# Fitting a nanobody to arsenate reductase

The site on bacterial arsenate reductase considered here poses a mixed chemical problem. Its helices offer alanines and leucines alongside charged side chains, while a neighbouring loop presents lysines and exposed backbone. A binder has to cover nonpolar surface without leaving polar groups stranded.

Target sequence: MYTIYGIKNCSTMKKAFTWLESEGLAYTFVDYAKQKPSLEDLQRWQAGFGELPVNKAGTTFRKFKEAYEAASAEEQAQLLIANPSALKRPILEGPGLLLKSFKAEEWAHHLIKS

Starting nanobody, 118 residues: QVQLVESGGGLVQPGGSLRLSCVDSRSSFSKSLKNWYRQAPGKERELVAALFTNGRAVYADSVKGRFTISRDNAKNTVYLQMRDLKPEDTAVYYCNLVPLYSSVQDPWGQGTQVTVSS

Predicted structure:
Amino acid sequence: MYTIYGIKNCSTMKKAFTWLESEGLAYTFVDYAKQKPSLEDLQRWQAGFGELPVNKAGTTFRKFKEAYEAASAEEQAQLLIANPSALKRPILEGPGLLLKSFKAEEWAHHLIKS
Amino acid sequence: QVQLVESGGGLVQPGGSLRLSCVDSRSSFSKSLKNWYRQAPGKERELVAALFTNGRAVYADSVKGRFTISRDNAKNTVYLQMRDLKPEDTAVYYCNLVPLYSSVQDPWGQGTQVTVSS
Repeated sequence: MYTIYGIKNCSTMKKAFTWLESEGLAYTFVDYAKQKPSLEDLQRWQAGFGELPVNKAGTTFRKFKEAYEAASAEEQAQLLIANPSALKRPILEGPGLLLKSFKAEEWAHHLIKS
Repeated sequence: QVQLVESGGGLVQPGGSLRLSCVDSRSSFSKSLKNWYRQAPGKERELVAALFTNGRAVYADSVKGRFTISRDNAKNTVYLQMRDLKPEDTAVYYCNLVPLYSSVQDPWGQGTQVTVSS
């Protein structure tokens, strides 16, 4: 069972949903707009990725960039919880698995073990 | 059902001061990021100040040196002390608590109007 996080009306998210469904993979979608991540989620993602999964190129990040850059890692996680549209999407999580950004070949390598 | 209750807004002249308060009886106050946001007519809601759980604060560049966020954990109250107010500070101010250990979002309160008129 997989969990995919992100924003519902995003072209990259649509590609990820379509790919998962076409491969017959069961998943739960968590919409950042309805169910924000917890500090535990951010800590888990930071540990798994080696960094916080922030989208620094977006307009949302620009609104708090100076605060973010002045903040410690724990404080940065708090700012992202308050501003979840600045998080990277999709994030895919499952047993022994954590991926960010949709790339069909990468996801096939990890999820399709035939 | 009890909501976030902001108070302390009003009409002031440029250069004046106001102290906003916000009480939240519904949240895990000590384990939440405490925020003040503001929204001017026709604009998006924007972050003014954030108070981290370690007690350190950050501010929007437009209010640095003029605004101070603080809290009283025993009273579940967060404050925004505003000094040297300017016409561009005119907005509805919202307090917001962001629970760090829950995915549940708290609703926004009604806010408190601050009007700075020259």

Residues are numbered sequentially along each chain, not by an antibody scheme. All structures and outcomes here are computed predictions, and real binding may differ. Each trial makes replacements in the nanobody and is compared with the baseline, the best design up to that point.

## Trial 1

Problem: In CDR2, R56 forms a salt bridge with target E75 and a hydrogen bond to the backbone of target A70. In CDR3, S103 rests on target Q35 and pairs backbones with K36, while Q105 grazes the same loop. What happens to predicted binding with R56I/S103E/Q105W?

Solution: It gets much weaker, and the baseline stands. No reliable binding mode emerges. Isoleucine cannot make arginine's polar contacts, a plausible cost, but the three replacements cannot be judged separately.

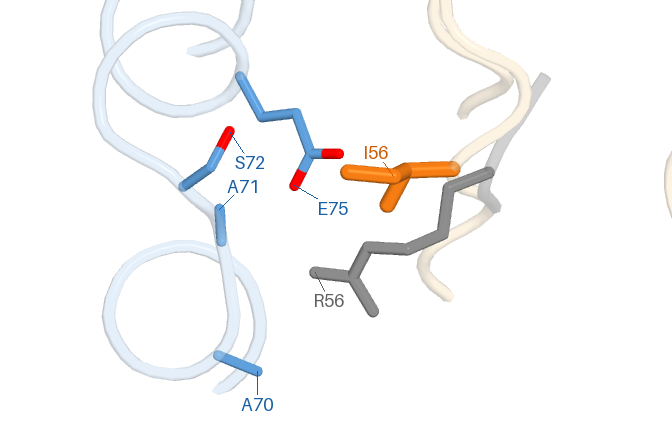
R56I near target A70, A71, S72 and E75, with the old side chain gray, the new one orange and target residues blue. These views use one predicted model apiece and draw its polar contacts as dashes; some don't hold up in repeat predictions, and the text doesn't count them.

## Trial 2

Problem: L100 in CDR3 pairs backbones with target L39 and packs against target Q78 and I81. True or false: L100Y strengthens predicted binding.

Solution: False; predicted binding weakens, so leucine stays. Y100 keeps the backbone bond but leans on L39 instead of Q78 and I81. Binder P99 and S102 lose their hydrogen bonds to target K36, and binder Y101 leaves L39. The larger ring probably displaces the surrounding loop.

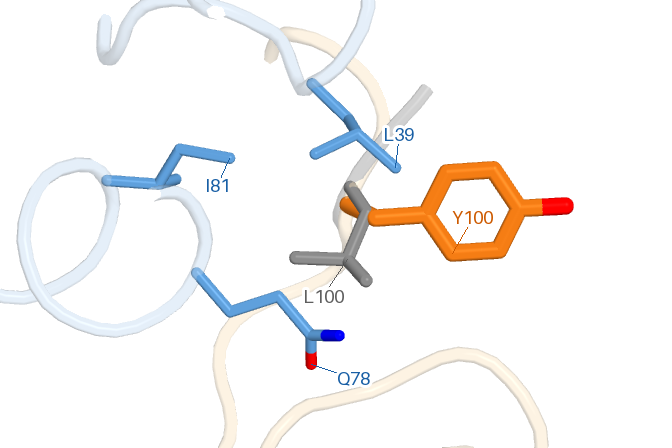
L100Y with target L39, Q78 and I81.

## Trial 3

Problem: Along CDR3, L100 contacts target L39, Q78 and I81, while S102 and S103 hydrogen-bond through their backbones to target K36. Would L100E/S102E/S103E be worth keeping for predicted binding?

Solution: No, predicted binding declines sharply, and the complex has no dependable pose. Glutamates might seem to suit a lysine-rich loop, but clustered acids may repel one another, and one faces nonpolar I81.

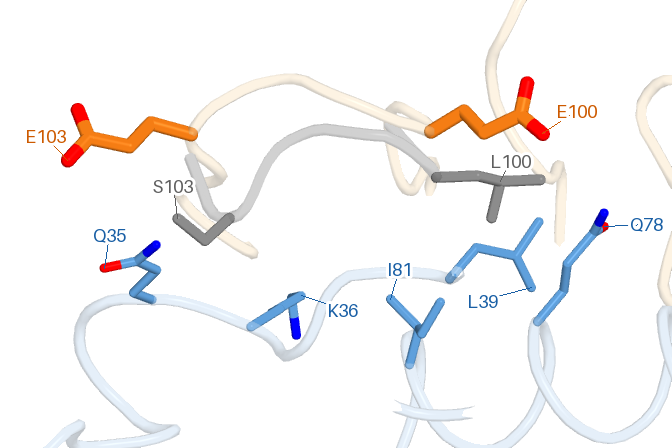
L100E and S103E with target Q35, K36, L39, Q78 and I81.

## Trial 4

Problem: N35 in CDR1 just brushes target A82, R56 bonds to target E75 and A70, and L100 lies against target Q78 and I81. Will N35K/R56Q/L100F let the binder engage more strongly in the model?

Solution: No, far less strongly, and the set is dropped. The binder's placement becomes uncertain. Losing the salt bridge, adding a ring at 100 or putting a charge near A82 could each contribute.

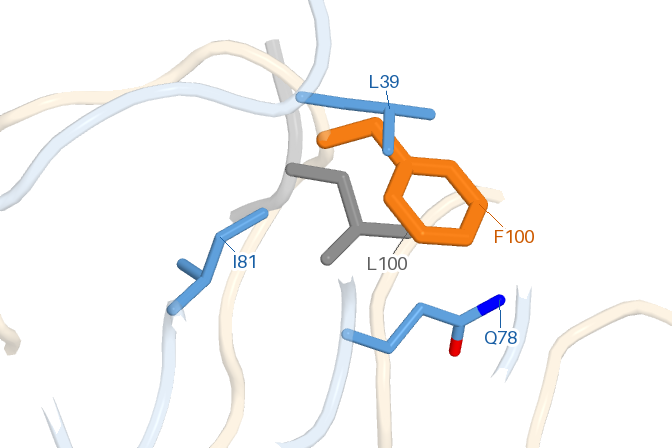
L100F with target L39, Q78 and I81.

## Trial 5

Problem: F52 in CDR2 lays its ring against target E75, Q78 and L79. What happens to predicted binding if we go with F52T?

Solution: It falls steeply, so phenylalanine stays. No convincing complex forms. Threonine is probably too small and polar to cover L79 and the hydrocarbon stems of E75 and Q78.

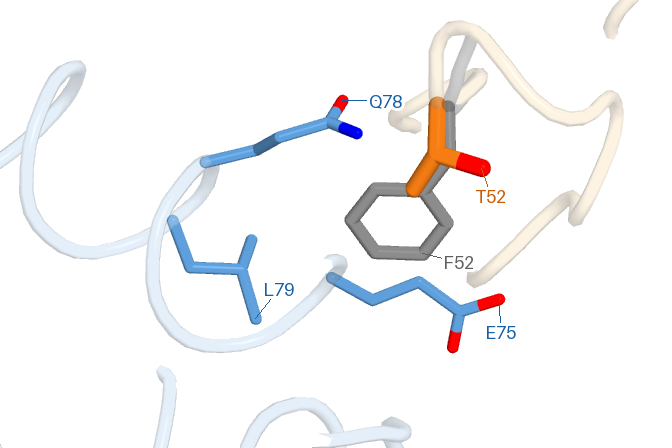
F52T with target E75, Q78 and L79.

## Trial 6

Problem: T53 in CDR2 hydrogen-bonds to target Q78 through both backbone and side chain. True or false: T53V improves predicted binding.

Solution: False; it is essentially unchanged, and the baseline keeps threonine. Valine has a similar shape and retains the backbone bond while losing the hydroxyl's. That side-chain bond apparently adds little, perhaps because water is an equally good partner.

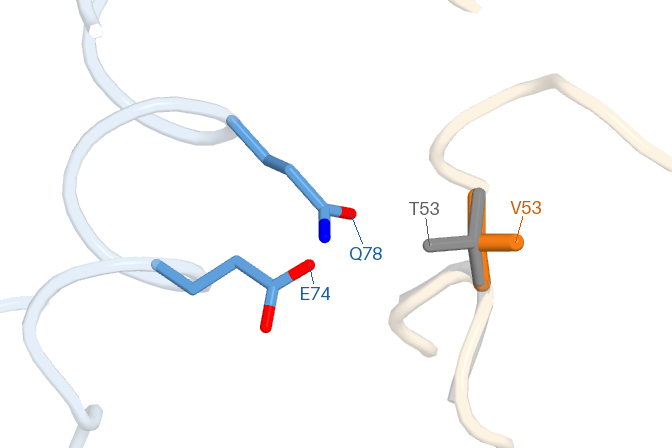
T53V with target E74 and Q78.

## Trial 7

Problem: V58 in CDR2 sits against target A67. If V58L were adopted, would it be worth keeping for predicted binding?

Solution: No, predicted binding declines. Leucine reaches target A70 and A71 but gives up A67. Alanines make a shallow surface, which the shorter valine seems to fit better.

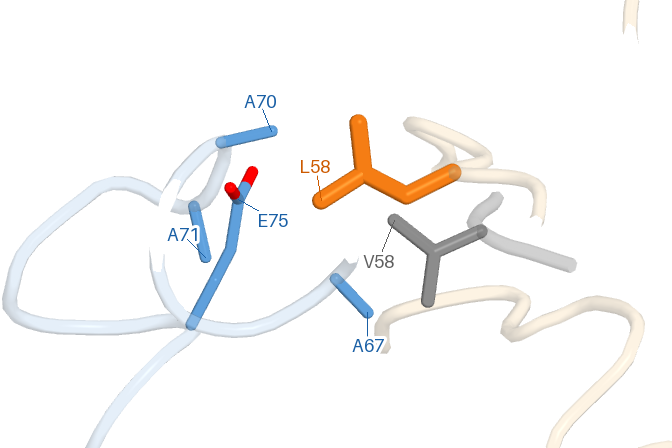
V58L with target A67, A70, A71 and E75.

## Trial 8

Problem: R56 pairs with the carboxylate of target E75 and the backbone of A70. Will R56E give stronger modelled engagement?

Solution: No, much weaker, so arginine remains. The model finds no trustworthy pose. Glutamate would face a like charge at E75 and cannot donate a hydrogen bond to A70. This lone replacement suggests that removing R56 also hurts in trials 1 and 4.

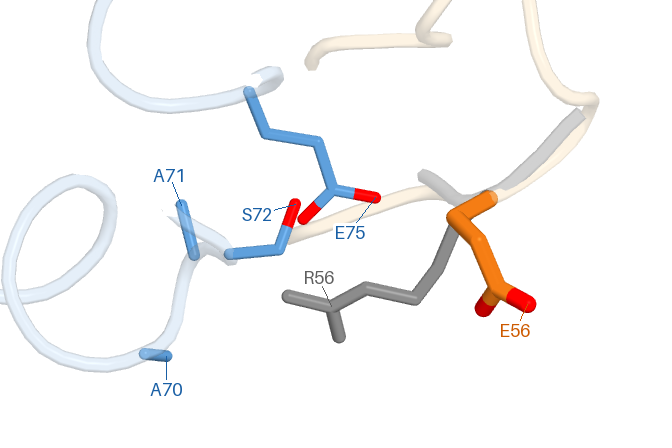
R56E with target A70, A71, S72 and E75.

## Trial 9

Problem: N54 in CDR2 hydrogen-bonds to target E75. What does N54R do to predicted binding?

Solution: It improves, and N54R enters the baseline. Arginine trades the bond to E75 for packing and a salt bridge with target E74. Its length and positive charge likely suit this acidic stretch of helix, where binder R56 already serves E75.

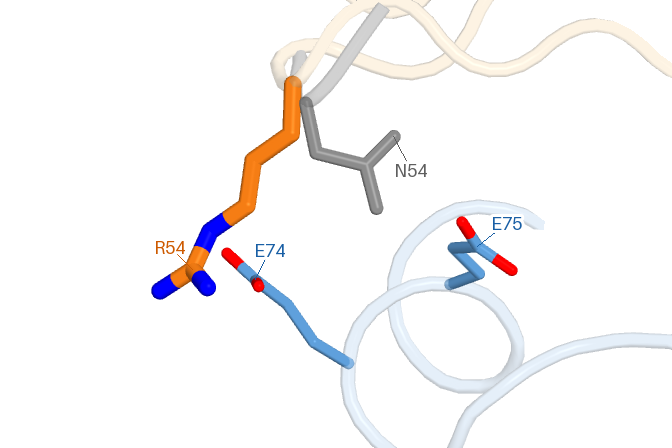
N54R with target E74 and E75.

## Trial 10

Problem: L33 in CDR1 packs against target Q78. True or false: L33N is predicted to strengthen binding.

Solution: False; predicted binding gets far weaker, and leucine is retained. No well-defined complex remains. Although glutamine has a polar tip, the surface around Q78 includes L79 and A82, and probably needs hydrocarbon cover that asparagine cannot give.

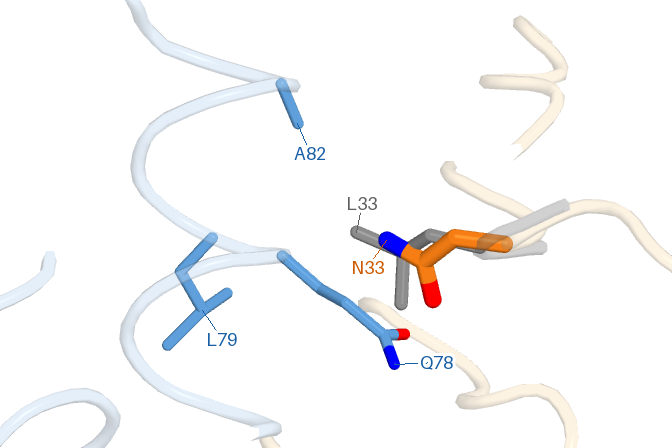
L33N with target Q78, L79 and A82.

## Trial 11

Problem: F52 covers target E75, Q78 and L79. Would F52G be worth adopting for predicted binding?

Solution: No, predicted binding drops heavily, with no credible placement of the binder. Glycine removes the side chain altogether and may also loosen CDR2. Together with F52T, this points to the ring as a main anchor.

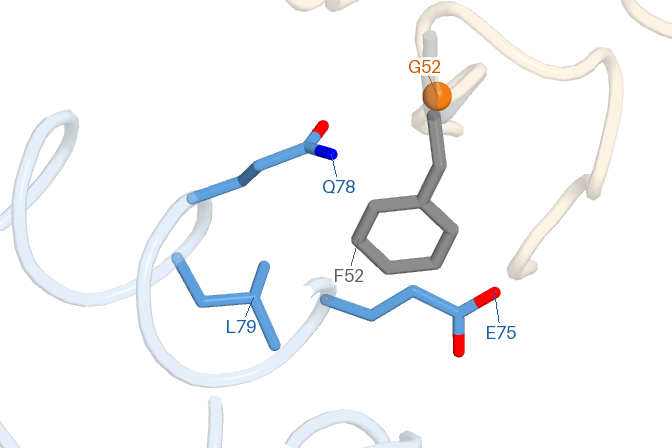
F52G with target E75, Q78 and L79.

## Trial 12

Problem: P99 in CDR3 hydrogen-bonds through its backbone to target K36. Will P99D let the binder engage more strongly in the prediction?

Solution: Yes, and P99D joins N54R in the baseline. The backbone bond persists. Binder V104 gains a backbone bond to K36, and binder Q105 bonds to the backbones of target Y32 and A33, though binder Y101 loses contact with target E40. Removing proline may let the loop settle, and a negative charge may suit the nearby lysine, although D99 shows no salt bridge.

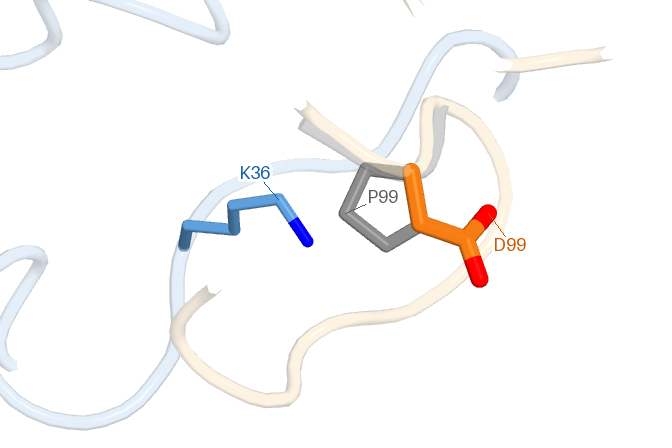
P99D with target K36.

## Trial 13

Problem: In CDR3, L100 contacts target L39, Q78 and I81, Q105 bonds to target Y32 and A33, and D106 forms a salt bridge with target K36. What happens to expected binding with L100W/Q105V/D106Y?

Solution: It gets much weaker, and the baseline holds. The pose can no longer be trusted. Crowding at 100 would echo L100Y, and tyrosine cannot keep the salt bridge, but no single cause is isolated.

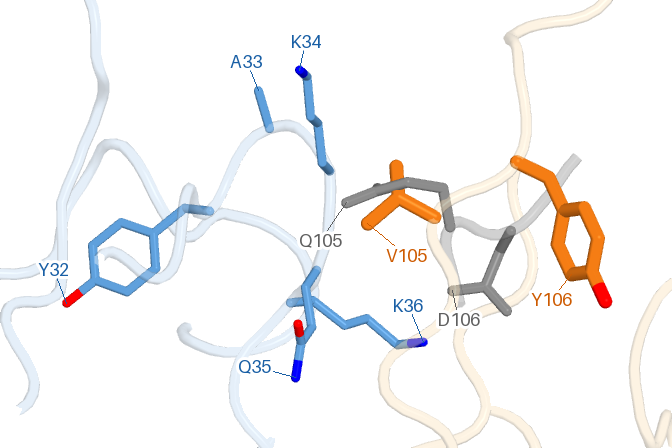
Q105V and D106Y with target Y32, A33, K34, Q35 and K36.

## Trial 14

Problem: F52 now packs against target A71 as well as E75, Q78 and L79. S103 lies along target Q35 and K36, and D106 pairs with that lysine's charge. True or false: F52Y/S103Y/D106W strengthens modelled binding.

Solution: False; it weakens greatly, and none is kept. The model cannot settle on a complex. A buried hydroxyl at 52, extra bulk at 103 and the lost charge at 106 are all possible causes.

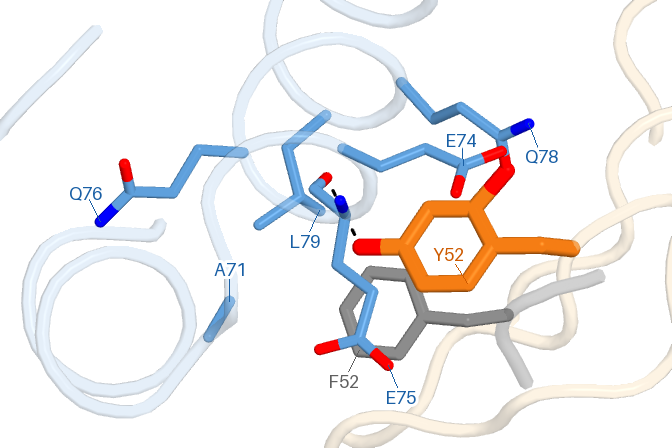
F52Y with target A71, E74, E75, Q76, Q78 and L79.

## Trial 15

Problem: L100 pairs backbones with target L39 and touches Q78 and I81. S103 runs beside target Q35 and K36, and Q105 bonds to target Y32 and A33. Would L100P/S103T/Q105V be worth keeping for predicted binding?

Solution: Yes, predicted binding improves, and all three enter the baseline. P100 keeps the L39 bond without leucine's packing, T103 preserves serine's contacts, and V105 exchanges its hydrogen bonds for packing on target K34. Elsewhere, binder Y37 gains a hydrogen bond to target N83, and binder L47 pairs backbones with target K63.

Proline and the branched side chains may stiffen CDR3 in a useful shape, but the credit belongs to the set. Q105V also appears in trial 13, a reminder that an unfavourable combination can contain a tolerable replacement.

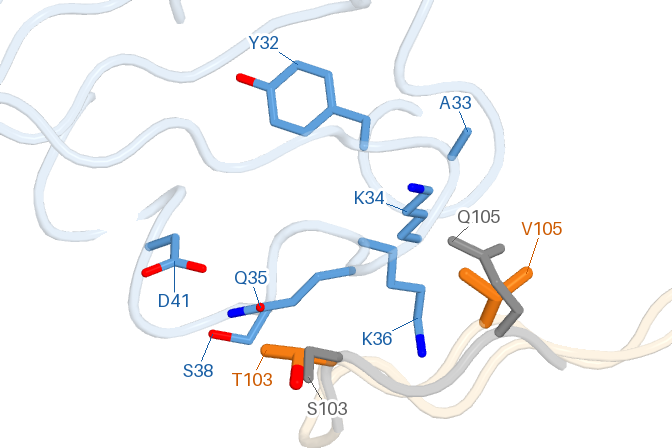
Q105V and S103T with target Y32, A33, K34, Q35, K36, S38 and D41.

## Trial 16

Problem: S102 in CDR3 bonds through its backbone to target K36. Will S102T make the predicted engagement stronger?

Solution: No, it is about as strong, and serine stays. Threonine makes the same backbone bond, and its extra methyl group apparently finds nothing useful to touch.

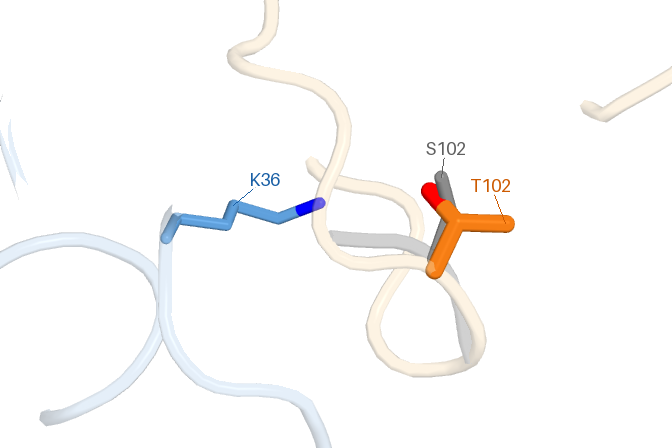
S102T with target K36.

## Trial 17

Problem: D99 makes a backbone hydrogen bond to target K36. What happens to predicted binding if we go with D99Q?

Solution: It gets weaker, so aspartate remains. Glutamine keeps the bond, so the contacts do not explain the decline. Since aspartate outperforms both proline and glutamine, its charge or short polar side chain may matter beyond simply replacing proline.

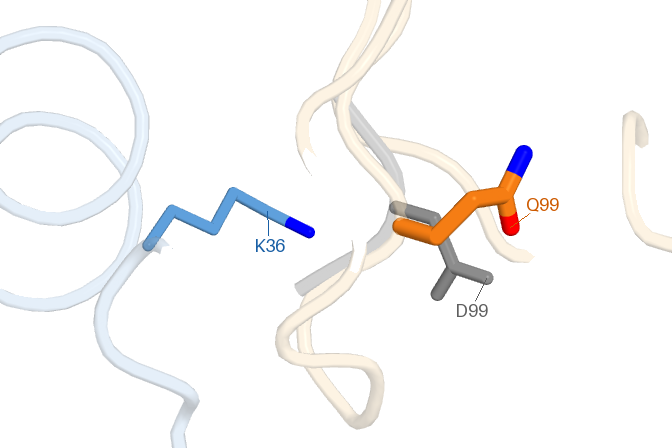
D99Q with target K36.

## Trial 18

Problem: Y101 in CDR3 packs against target L39. True or false: Y101F strengthens predicted binding.

Solution: False; it is essentially unchanged, and the baseline keeps tyrosine. Phenylalanine rests on L39 too, suggesting that the ring supplies the contact and the hydroxyl matters little.

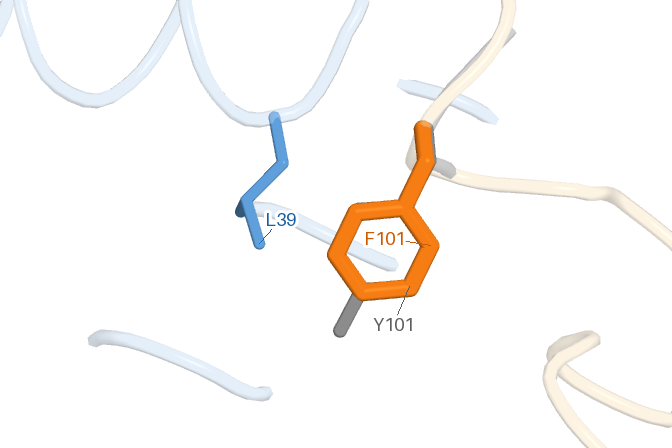
Y101F with target L39.

## What this target wants

The best design overall is N54R/P99D/L100P/S103T/Q105V. It is predicted to bind far better than the starting nanobody, with a confidently modelled interface.

Final sequence: QVQLVESGGGLVQPGGSLRLSCVDSRSSFSKSLKNWYRQAPGKERELVAALFTRGRAVYADSVKGRFTISRDNAKNTVYLQMRDLKPEDTAVYYCNLVDPYSTVVDPWGQGTQVTVSS

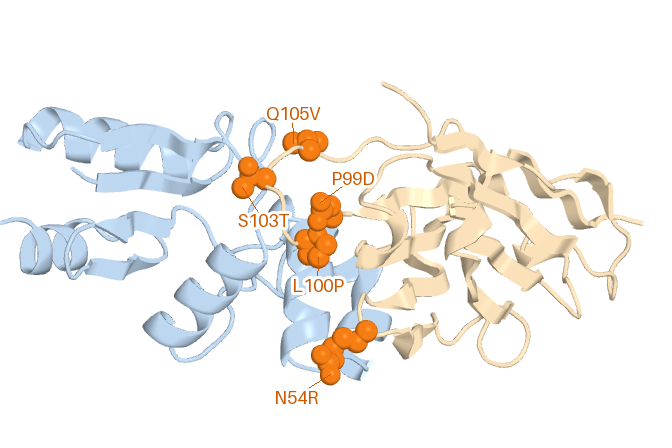
The whole final complex, with the target pale blue, the binder pale orange and side chains that differ from the start as orange spheres.

On the target's helical face, the predictions favor nonpolar cover: binder F52 and L33 over target Q78 and L79, and a compact V58 against A67. Beside this they favor positive charge, with binder R56 meeting target E75. Arginine is also preferred at 54, although its salt bridge to E74 is not evident in the final model. Position 53 accepts threonine or valine.

Along target Q35 to L39, the predictions favor a CDR3 that preserves backbone hydrogen bonds, especially to K36 and L39. That means aspartate at binder 99, tyrosine or phenylalanine at 101, serine or threonine at 102, and P100, T103 and V105 as a set. Binder D106 supplies a salt bridge to K36, though it is never tested alone.

The predictions disfavor shrinking F52, making L33 polar, reversing the charge at 56, lengthening V58 and placing tyrosine at 100. Combinations that load CDR3 with glutamates or large aromatic rings also fare poorly, although their individual costs remain uncertain.